A lysine standing among greasy side chains gives this site its character: its long arm can lie against nonpolar neighbors, while the charge at its tip calls for a partner. The lysine belongs to a gluconate 2-dehydrogenase subunit 3 family protein from Spirosomataceae, and the binder was a 66-residue miniprotein built mostly of helices. The structures and every verdict on binding described here came from calculation; nothing was measured in a laboratory.

The target's sequence, which may be one domain of a longer protein: MNRREVLKNAALATGGFMAWPTWAEAWNLSHVRQENTFLSDEQASVLASMVDTIIPTTDTPGAKDLEVPAFVQKMLADCYEKEIQENVRKGLEKTDAIAKDSYLRAFSNCNSLQRKDVLNKIVLSSDQPLKDCFALIKSLTVMGFTTSEYVQTKFLNYNPVPGHYYGCVPV

The starting binder, which served as the first template: SHHIMREIFRLLRKGGKENYKKAYDLMKEYAKKQGDEESFDLLVSPDDPNLGPYLMTFFILEIRKQ

In silico complex, binder last:
Amino acid sequence: MNRREVLKNAALATGGFMAWPTWAEAWNLSHVRQENTFLSDEQASVLASMVDTIIPTTDTPGAKDLEVPAFVQKMLADCYEKEIQENVRKGLEKTDAIAKDSYLRAFSNCNSLQRKDVLNKIVLSSDQPLKDCFALIKSLTVMGFTTSEYVQTKFLNYNPVPGHYYGCVPV
Amino acid sequence: SHHIMREIFRLLRKGGKENYKKAYDLMKEYAKKQGDEESFDLLVSPDDPNLGPYLMTFFILEIRKQ
Repeated sequence: MNRREVLKNAALATGGFMAWPTWAEAWNLSHVRQENTFLSDEQASVLASMVDTIIPTTDTPGAKDLEVPAFVQKMLADCYEKEIQENVRKGLEKTDAIAKDSYLRAFSNCNSLQRKDVLNKIVLSSDQPLKDCFALIKSLTVMGFTTSEYVQTKFLNYNPVPGHYYGCVPV
Repeated sequence: SHHIMREIFRLLRKGGKENYKKAYDLMKEYAKKQGDEESFDLLVSPDDPNLGPYLMTFFILEIRKQ
């Protein structure tokens, strides 16, 4: 990944400091409906499980409940070049391999404590491409969650939060 | 509880590096008290240049529990 691509990804990952894709500003399920892009079913399952670990369901909807995994997949497919898509594919496979090595089960079959442990091992590793993959998925997860209709309607439009990533992005 | 969350919100509203650092410290202590520290640490890294959006996301998740 070259410097220009890193800066582009960081700009997208800053959670609204940059202009959104047109569909992302008012996204719903039809905008993020998946076509077969670059992820296998197993890789997509790992991605969804990572999203669920980053922003889990509580007594309120988590990211998975708001279709954020589909949002993340569409952003990756539409807004990132093939080199970054390949790093994500490899990172999902490495995540699953760490889960199998640590717990003898696929990441998607790990419980929440086991999933957090796997992701913490990634964060603490020396594998920079893997850490970059996780950081990107985390950024897109936060972006999808905060721009979802539920969060916008219930929190940001009805009772506005500080708008550092919604109202402060210059064109 | 409500008082600390109001202060966190005030800091997040003001923004900027210093206010985000203060909000981080308060929110990490709040997360410890709530038993949410592992989820907080996974979502919010103190070294992340995008600290504000991650703090705001965790704040949203916590105020919905009340």

The lysine is the target's Lys138. Around it lie Ile54, Ile55, Phe134, Val142, Phe145 and Phe155, with polar residues such as Lys116, Asn120 and Thr58 toward the edges. The starting binder had no reliable predicted position on this surface, so its contacts could not be read at first. Each candidate below was compared with the template of its moment, and replaced it only if predicted binding improved.

The first candidate carried methionine in place of the binder's Arg13, in helix 1. Its predicted affinity decreased, and the template stayed as it was. Methionine is long and flexible like arginine but has no charge, and that loss may have mattered. Neither version was placed reliably against the target, so no contact could confirm the idea.

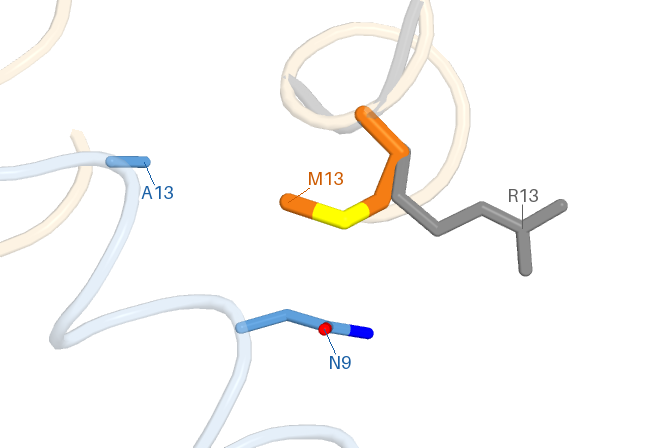
Methionine in place of Arg13 (orange) with the old side chain (gray) from the old binder laid onto the new pose, near the target's Asn9 and Ala13 (blue). The close-ups each come from a single predicted structure, whose polar contacts are dashed; the text counts only contacts that most of the models share.

Next came isoleucine in place of Glu38, in helix 3 of the binder. Predicted binding was unchanged, and the template was kept. The mutation exchanged a negatively charged side chain for a greasy, branched one, a drastic change in chemistry. With no dependable pose before or after, the contacts could not say why it made so little difference.

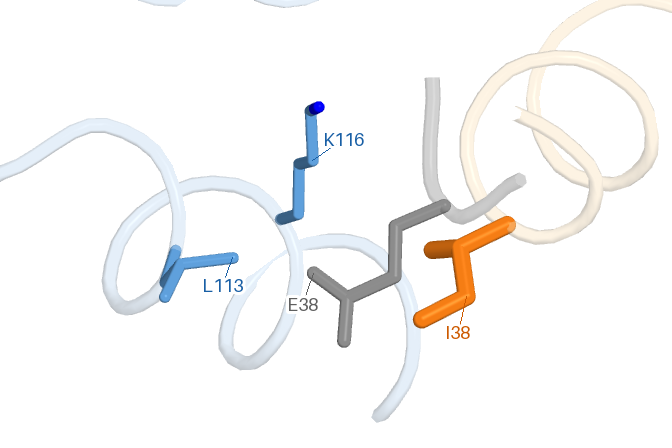
Isoleucine in place of Glu38, near the target's Leu113 and Lys116.

In helix 4, a candidate was given glutamate in place of Thr57. Predicted binding was reduced, so the template did not change. Threonine is small and only mildly polar, whereas glutamate is longer and charged. A charge is costly to bury against nonpolar neighbors, which may be the reason, although the pose was too uncertain to show what either side chain touched.

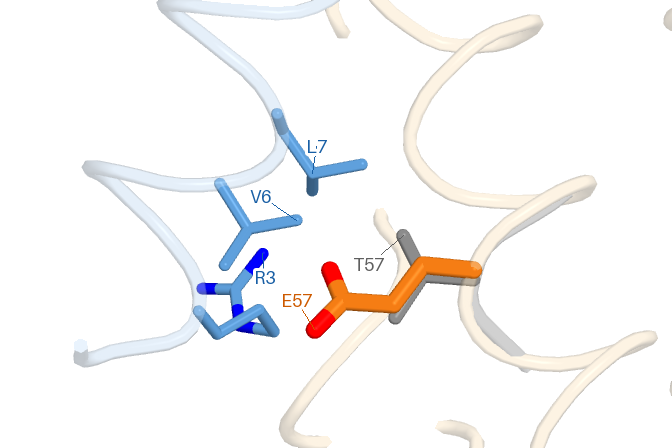
Glutamate in place of Thr57, with the old binder laid onto the new pose, near the target's Arg3, Val6 and Leu7.

Alanine in place of Leu43, in helix 3, was the following mutation. The candidate's predicted affinity decreased, and the template was retained. Alanine keeps the nonpolar character of leucine but gives up most of its bulk, so less greasy surface was available for packing. That is a plausible cost, not a demonstrated one, since no reliable contacts were seen with either residue.

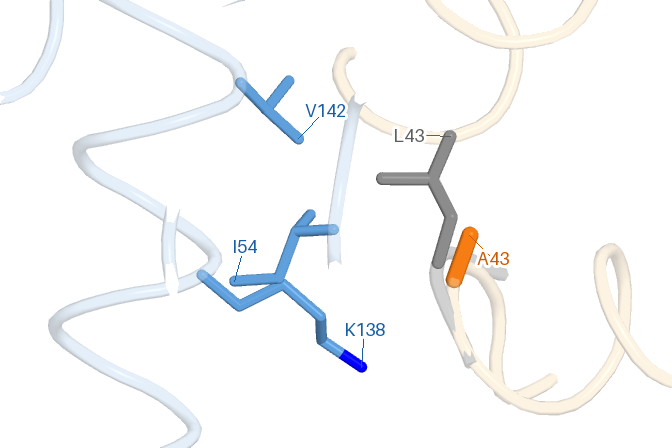
Alanine in place of Leu43, near the target's Ile54, Lys138 and Val142.

Two mutations then arrived together: lysine in place of Arg13 and tryptophan in place of Tyr54, in helix 4. Predicted binding was reduced for the pair, and the template held. Lysine preserved the positive charge at position 13, while tryptophan kept an aromatic ring at position 54 but made it larger. The extra bulk may have been unwelcome, yet the pair cannot show which mutation did the harm, and the pose remained uncertain.

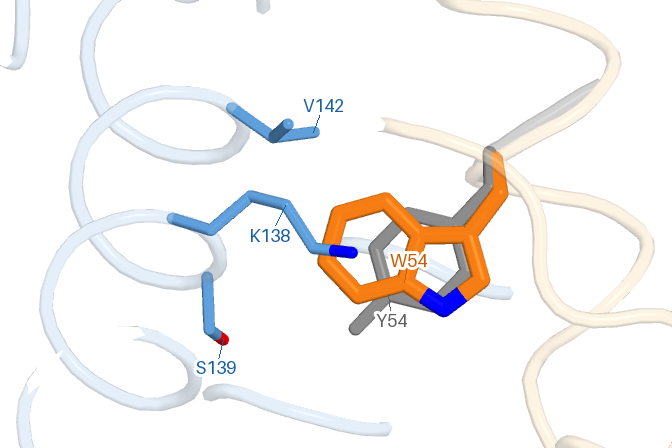
Tryptophan in place of Tyr54, with the old binder laid onto the new pose, near the target's Lys138, Ser139 and Val142.

Near the end of helix 4, a candidate had proline in place of Arg64. Its predicted binding was unchanged, leaving the template in place. Proline removed a long, charged side chain and, as a residue that fits poorly within helices, could have disturbed the backbone. The new residue made no lasting contact with the target, and the arginine had not been placed reliably, so the contacts offered no explanation for the neutral result.

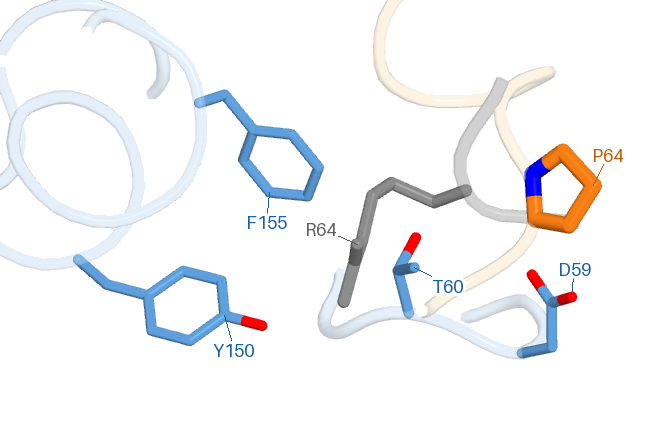
Proline in place of Arg64, near the target's Asp59, Thr60, Tyr150 and Phe155.

Position 54 was changed again, this time with valine in place of Tyr54. Predicted affinity decreased, and the template survived. Valine is nonpolar and much smaller than tyrosine, and it has neither the ring nor the hydroxyl group. Losing that reach and polarity may have weakened the modelled interface, but once more neither residue had a dependable position.

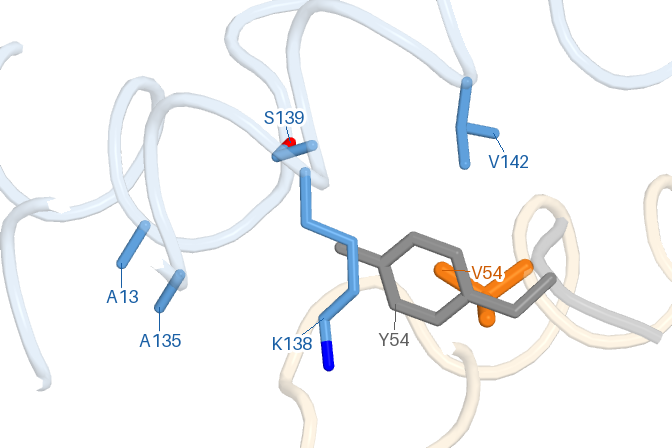
Valine in place of Tyr54, near the target's Ala13, Ala135, Lys138, Ser139 and Val142.

Another pair, both in helix 1, put tyrosine in place of Phe9 and lysine in place of Arg13. Predicted binding was improved, and this candidate became the new template. Tyrosine added a hydroxyl group to the ring at position 9, and lysine kept the charge at position 13. Neither new side chain held a steady contact with the target, so the gain was not explained by what they touched, and it cannot be assigned to one of them.

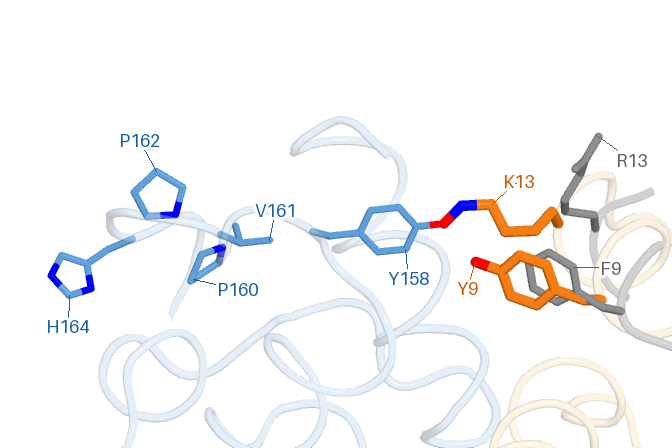
Tyrosine in place of Phe9 and lysine in place of Arg13, near the target's Tyr158, Pro160, Val161, Pro162 and His164.

The new template had a readable pose, in which Leu43 packed against the target's Lys138 and its backbone hydrogen-bonded to the same residue. A candidate with phenylalanine in place of Leu43 showed a large drop in predicted affinity, so the template was unaltered. With phenylalanine the pose was no longer reliable, and neither contact could be counted on. The broader aromatic ring may simply have been too large there.

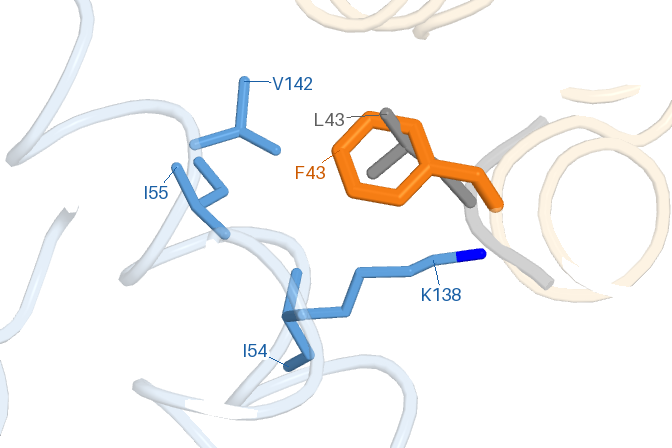
Phenylalanine in place of Leu43, near the target's Ile54, Ile55, Lys138 and Val142.

Glutamate in place of Tyr54 followed. Predicted affinity increased by a wide margin, and the candidate became the template. Tyr54 had packed on the target's Lys138, Ser139 and Val142; Glu54 formed a salt bridge with Lys138 and still packed on Val142. Opposite charges attract, which probably suited this position better than a ring. Elsewhere, the binder's Ser45 gained a hydrogen bond to Lys138, Pro49 packed on Ala13 and Leu61 on Ile55. In exchange, Leu42 lost its backbone hydrogen bond to Lys138, Leu43 its packing there, and Thr57 its packing on Val142.

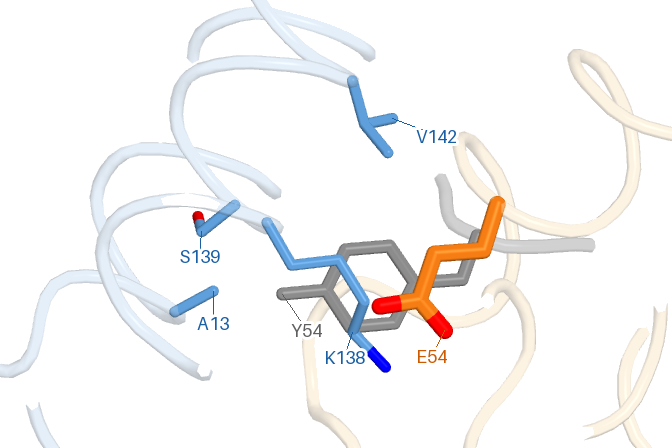
Glutamate in place of Tyr54, near the target's Ala13, Lys138, Ser139 and Val142.

In the loop between helices 3 and 4, the next mutation was alanine in place of Asp48. Predicted binding was reduced, and the template carried on. The aspartate had made only slight contact with the target's Ala13 and Lys138, and alanine made none that lasted. Removing a negative charge from the neighborhood of a lysine may have been the cost. A new hydrogen bond from the side chain of Arg64 to the backbone of the target's Pro61 did not make up for it.

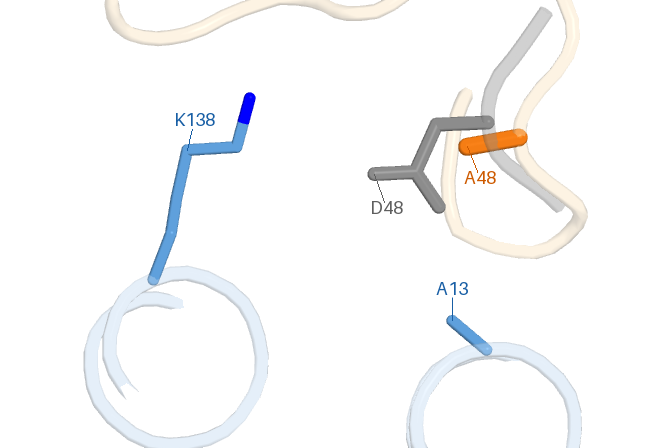
Alanine in place of Asp48, near the target's Ala13 and Lys138.

Helix 3 then received two mutations at once, tryptophan in place of Glu38 and tyrosine in place of Leu43. Predicted affinity decreased sharply, and the template remained. Glu38 had packed on the target's Lys116 and hydrogen-bonded to Asn120, while the backbone of Leu43 had bonded to Lys138. In the candidate neither position was placed reliably. Two bulky rings may have been hard to fit, but their separate effects are unknown.

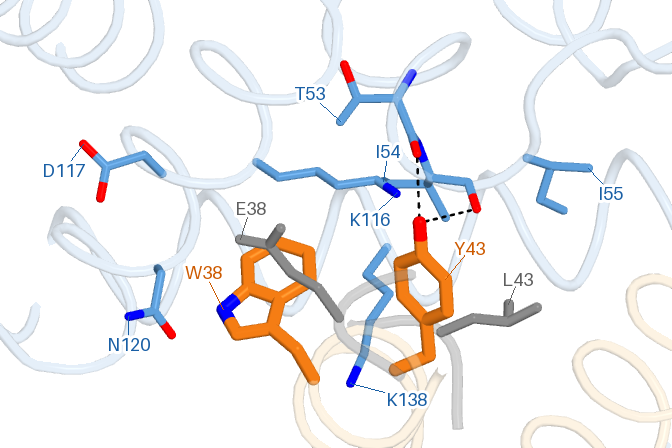
Tryptophan in place of Glu38 and tyrosine in place of Leu43, near the target's Thr53, Ile54, Ile55, Lys116, Asp117, Asn120 and Lys138.

Methionine in place of Tyr20, in helix 2, was combined with histidine in place of Asn50, in the loop. Predicted binding was greatly reduced, and the template was not replaced. Tyr20 had packed on the target's Met1, a contact methionine did not keep. His50 bonded to the backbone of Asn9 as well as Ala10, and packed on more residues than Asn50 had. Arg64 also gained bonds to the backbones of Pro56 and Pro61, but Glu54 lost its packing on Val142. More contacts evidently did not mean better predicted binding, and the pair leaves the cause open.

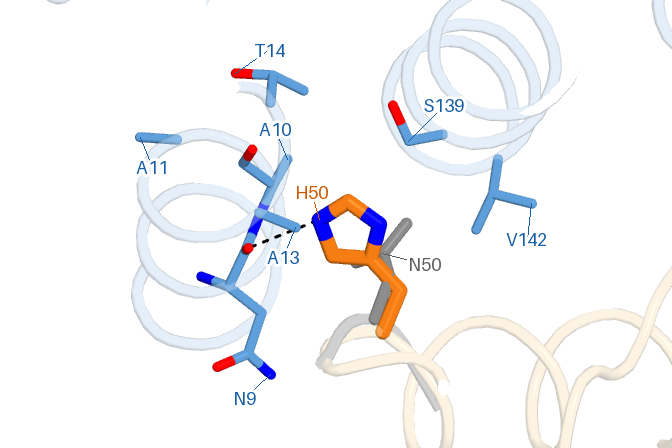
Histidine in place of Asn50, near the target's Asn9, Ala10, Ala11, Ala13, Thr14, Ser139 and Val142.

Another double candidate had proline in place of Leu43 and asparagine in place of Glu54. It suffered a large fall in predicted affinity, and the template was untouched. The template's backbone hydrogen bond from Leu43 and salt bridge from Glu54 both involved Lys138, and neither could be relied on afterward. Asparagine is polar but uncharged, so it could not restore the salt bridge. Proline may have contributed too; the two effects were not separated.

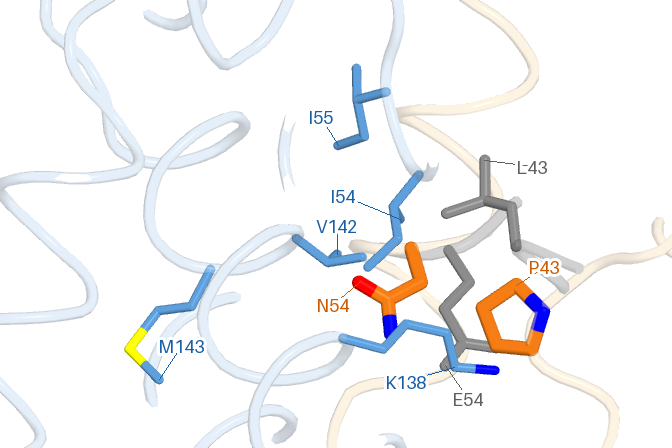
Proline in place of Leu43 and asparagine in place of Glu54, laid onto the earlier design's pose, near the target's Ile54, Ile55, Lys138, Val142 and Met143.

Phenylalanine in place of Leu43 was tried again, now alongside Glu54. Predicted binding was again much reduced, and the template stood. This time the ring was placed: it packed on the target's Ile54, Phe134 and Lys138, and the backbone bond to Lys138 persisted. Leu42 gained packing on Asn120, and Arg64 gained bonds to the backbones of Pro56 and Pro61. Against that, Glu54 no longer packed on Val142, nor Leu61 on Ile55. The larger ring may have displaced these neighbors, though the contacts alone do not account for so large a drop.

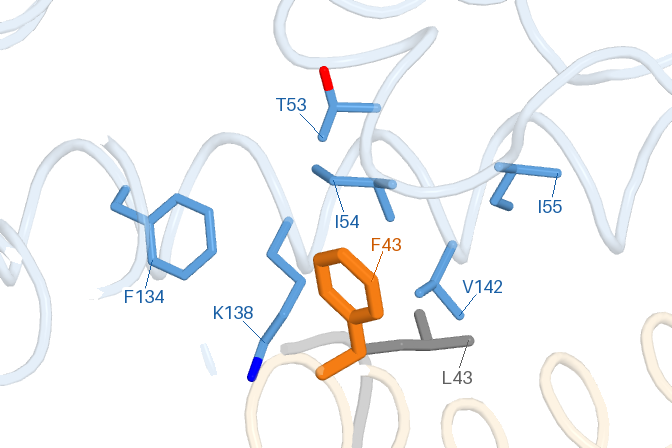
Phenylalanine in place of Leu43, near the target's Thr53, Ile54, Ile55, Phe134, Lys138 and Val142.

Valine in place of Glu54 came as a single mutation. Predicted affinity decreased by a large amount, and the template persisted. The glutamate had joined Lys138 in a salt bridge and packed on Val142; with valine, the position had no reliable pose. Valine has no charge to offer a lysine, which is the likeliest reason for the loss.

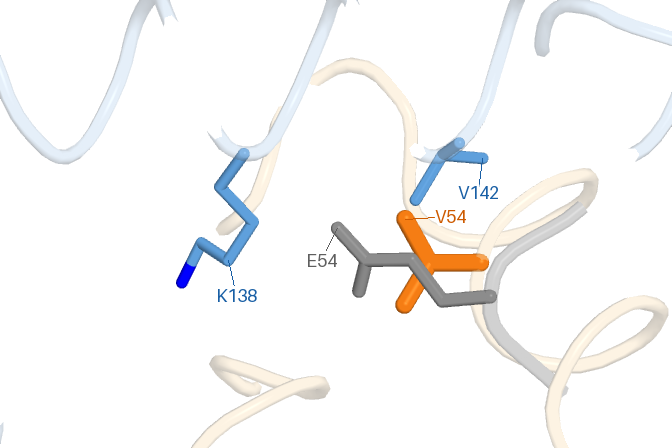
Valine in place of Glu54, near the target's Lys138 and Val142.

At position 43, arginine in place of Leu43 was the next mutation. Predicted binding was reduced, though less severely than with phenylalanine, and the template was kept. Arginine's side chain hydrogen-bonded to the backbones of the target's Thr53 and Ile54, but the backbone bond to Lys138 disappeared. Glu38 now packed on Asn120, and Leu61 moved its packing from Ile55 to Pro56. Placing a second positive charge near Lys138 may have offset the new bonds.

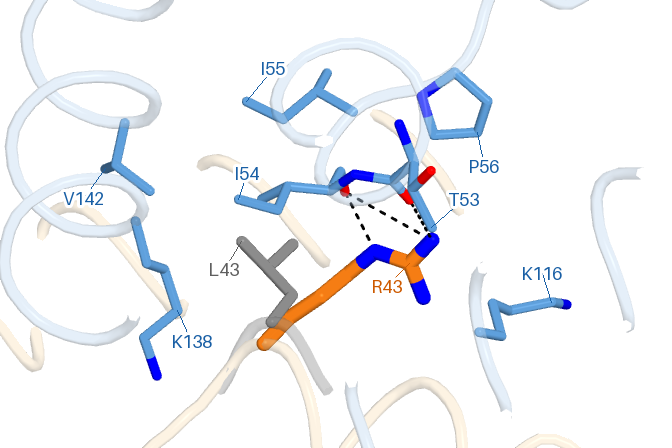
Arginine in place of Leu43, near the target's Thr53, Ile54, Ile55, Pro56, Lys116, Lys138 and Val142.

The candidate after that had valine in place of Leu61, in helix 4. Predicted affinity increased, and it became the template. Leu61 had packed on the target's Ile55; Val61 instead packed on Thr58 and Phe145, and its backbone hydrogen-bonded to Thr58. Valine is smaller but still nonpolar, so it may have suited this mixed surface while keeping a greasy face toward the phenylalanine.

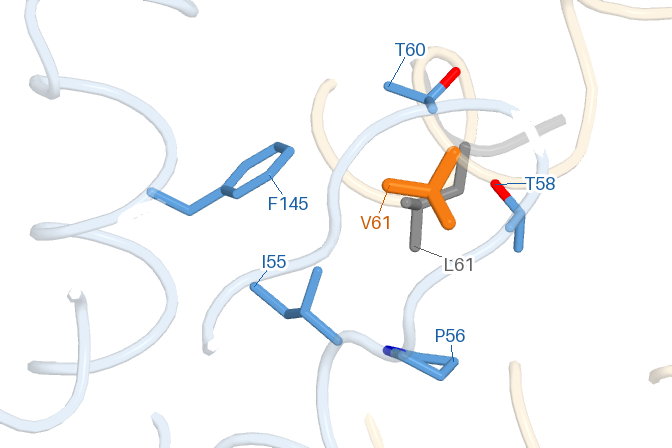
Valine in place of Leu61, near the target's Ile55, Pro56, Thr58, Thr60 and Phe145.

That candidate was the overall best, with predicted binding far stronger than the starting design's and a confident modelled interface. It combined Tyr9, Lys13, Glu54 and Val61: SHHIMREIYRLLKKGGKENYKKAYDLMKEYAKKQGDEESFDLLVSPDDPNLGPELMTFFIVEIRKQ

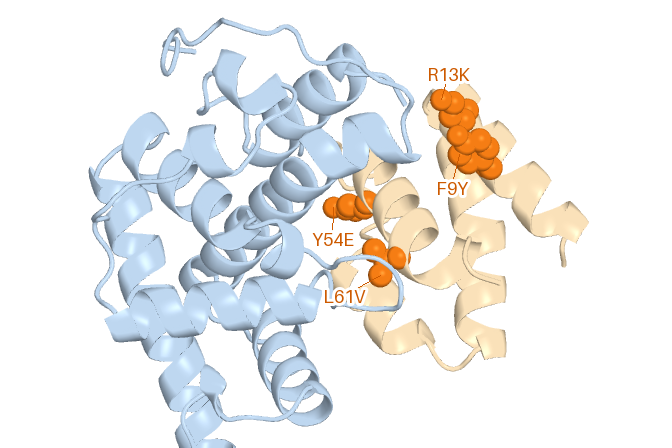
The whole final complex, with the target in pale blue, the binder in pale orange and the side chains that differ from the start as orange spheres.

For this target, the predictions favored a binder that answered Lys138 with a negative charge and covered the nearby greasy surface with side chains of modest size. Position 54 gave the clearest lesson: glutamate surpassed tyrosine by a wide margin, and valine fared worse than either residue it replaced. Tryptophan and asparagine also appeared in weaker candidates, but only alongside other mutations.

Position 43 favored leucine. Alanine, phenylalanine and arginine each lowered predicted affinity on their own, so both trimming and enlarging this residue are best avoided; tyrosine and proline were seen only in pairs. Position 61 favored valine over leucine, beside Thr58 and Phe145. At position 57, threonine packed on Ile55 and Phe145 in the final model, and glutamate was unfavorable in the early template.

Around this core, Leu42 packed on Leu119 and Phe134, Met56 on Leu156, and Ile60 on Phe145 and Phe155, all calling for nonpolar side chains. Polar partners served the edges: Glu38 bonded to Asn120, Ser39 to Lys116, Ser45 to Lys138, and Arg64 to Thr60 while packing on Phe155. Keeping Asp48 was also favored. Glu38 and Arg64 deserve caution, because single replacements there made no difference before the pose was readable. The benefit of Tyr9 with Lys13, and the harm from changing Tyr20 with Asn50, remain shared within each pair. Above all, a longer list of contacts did not guarantee better predicted binding.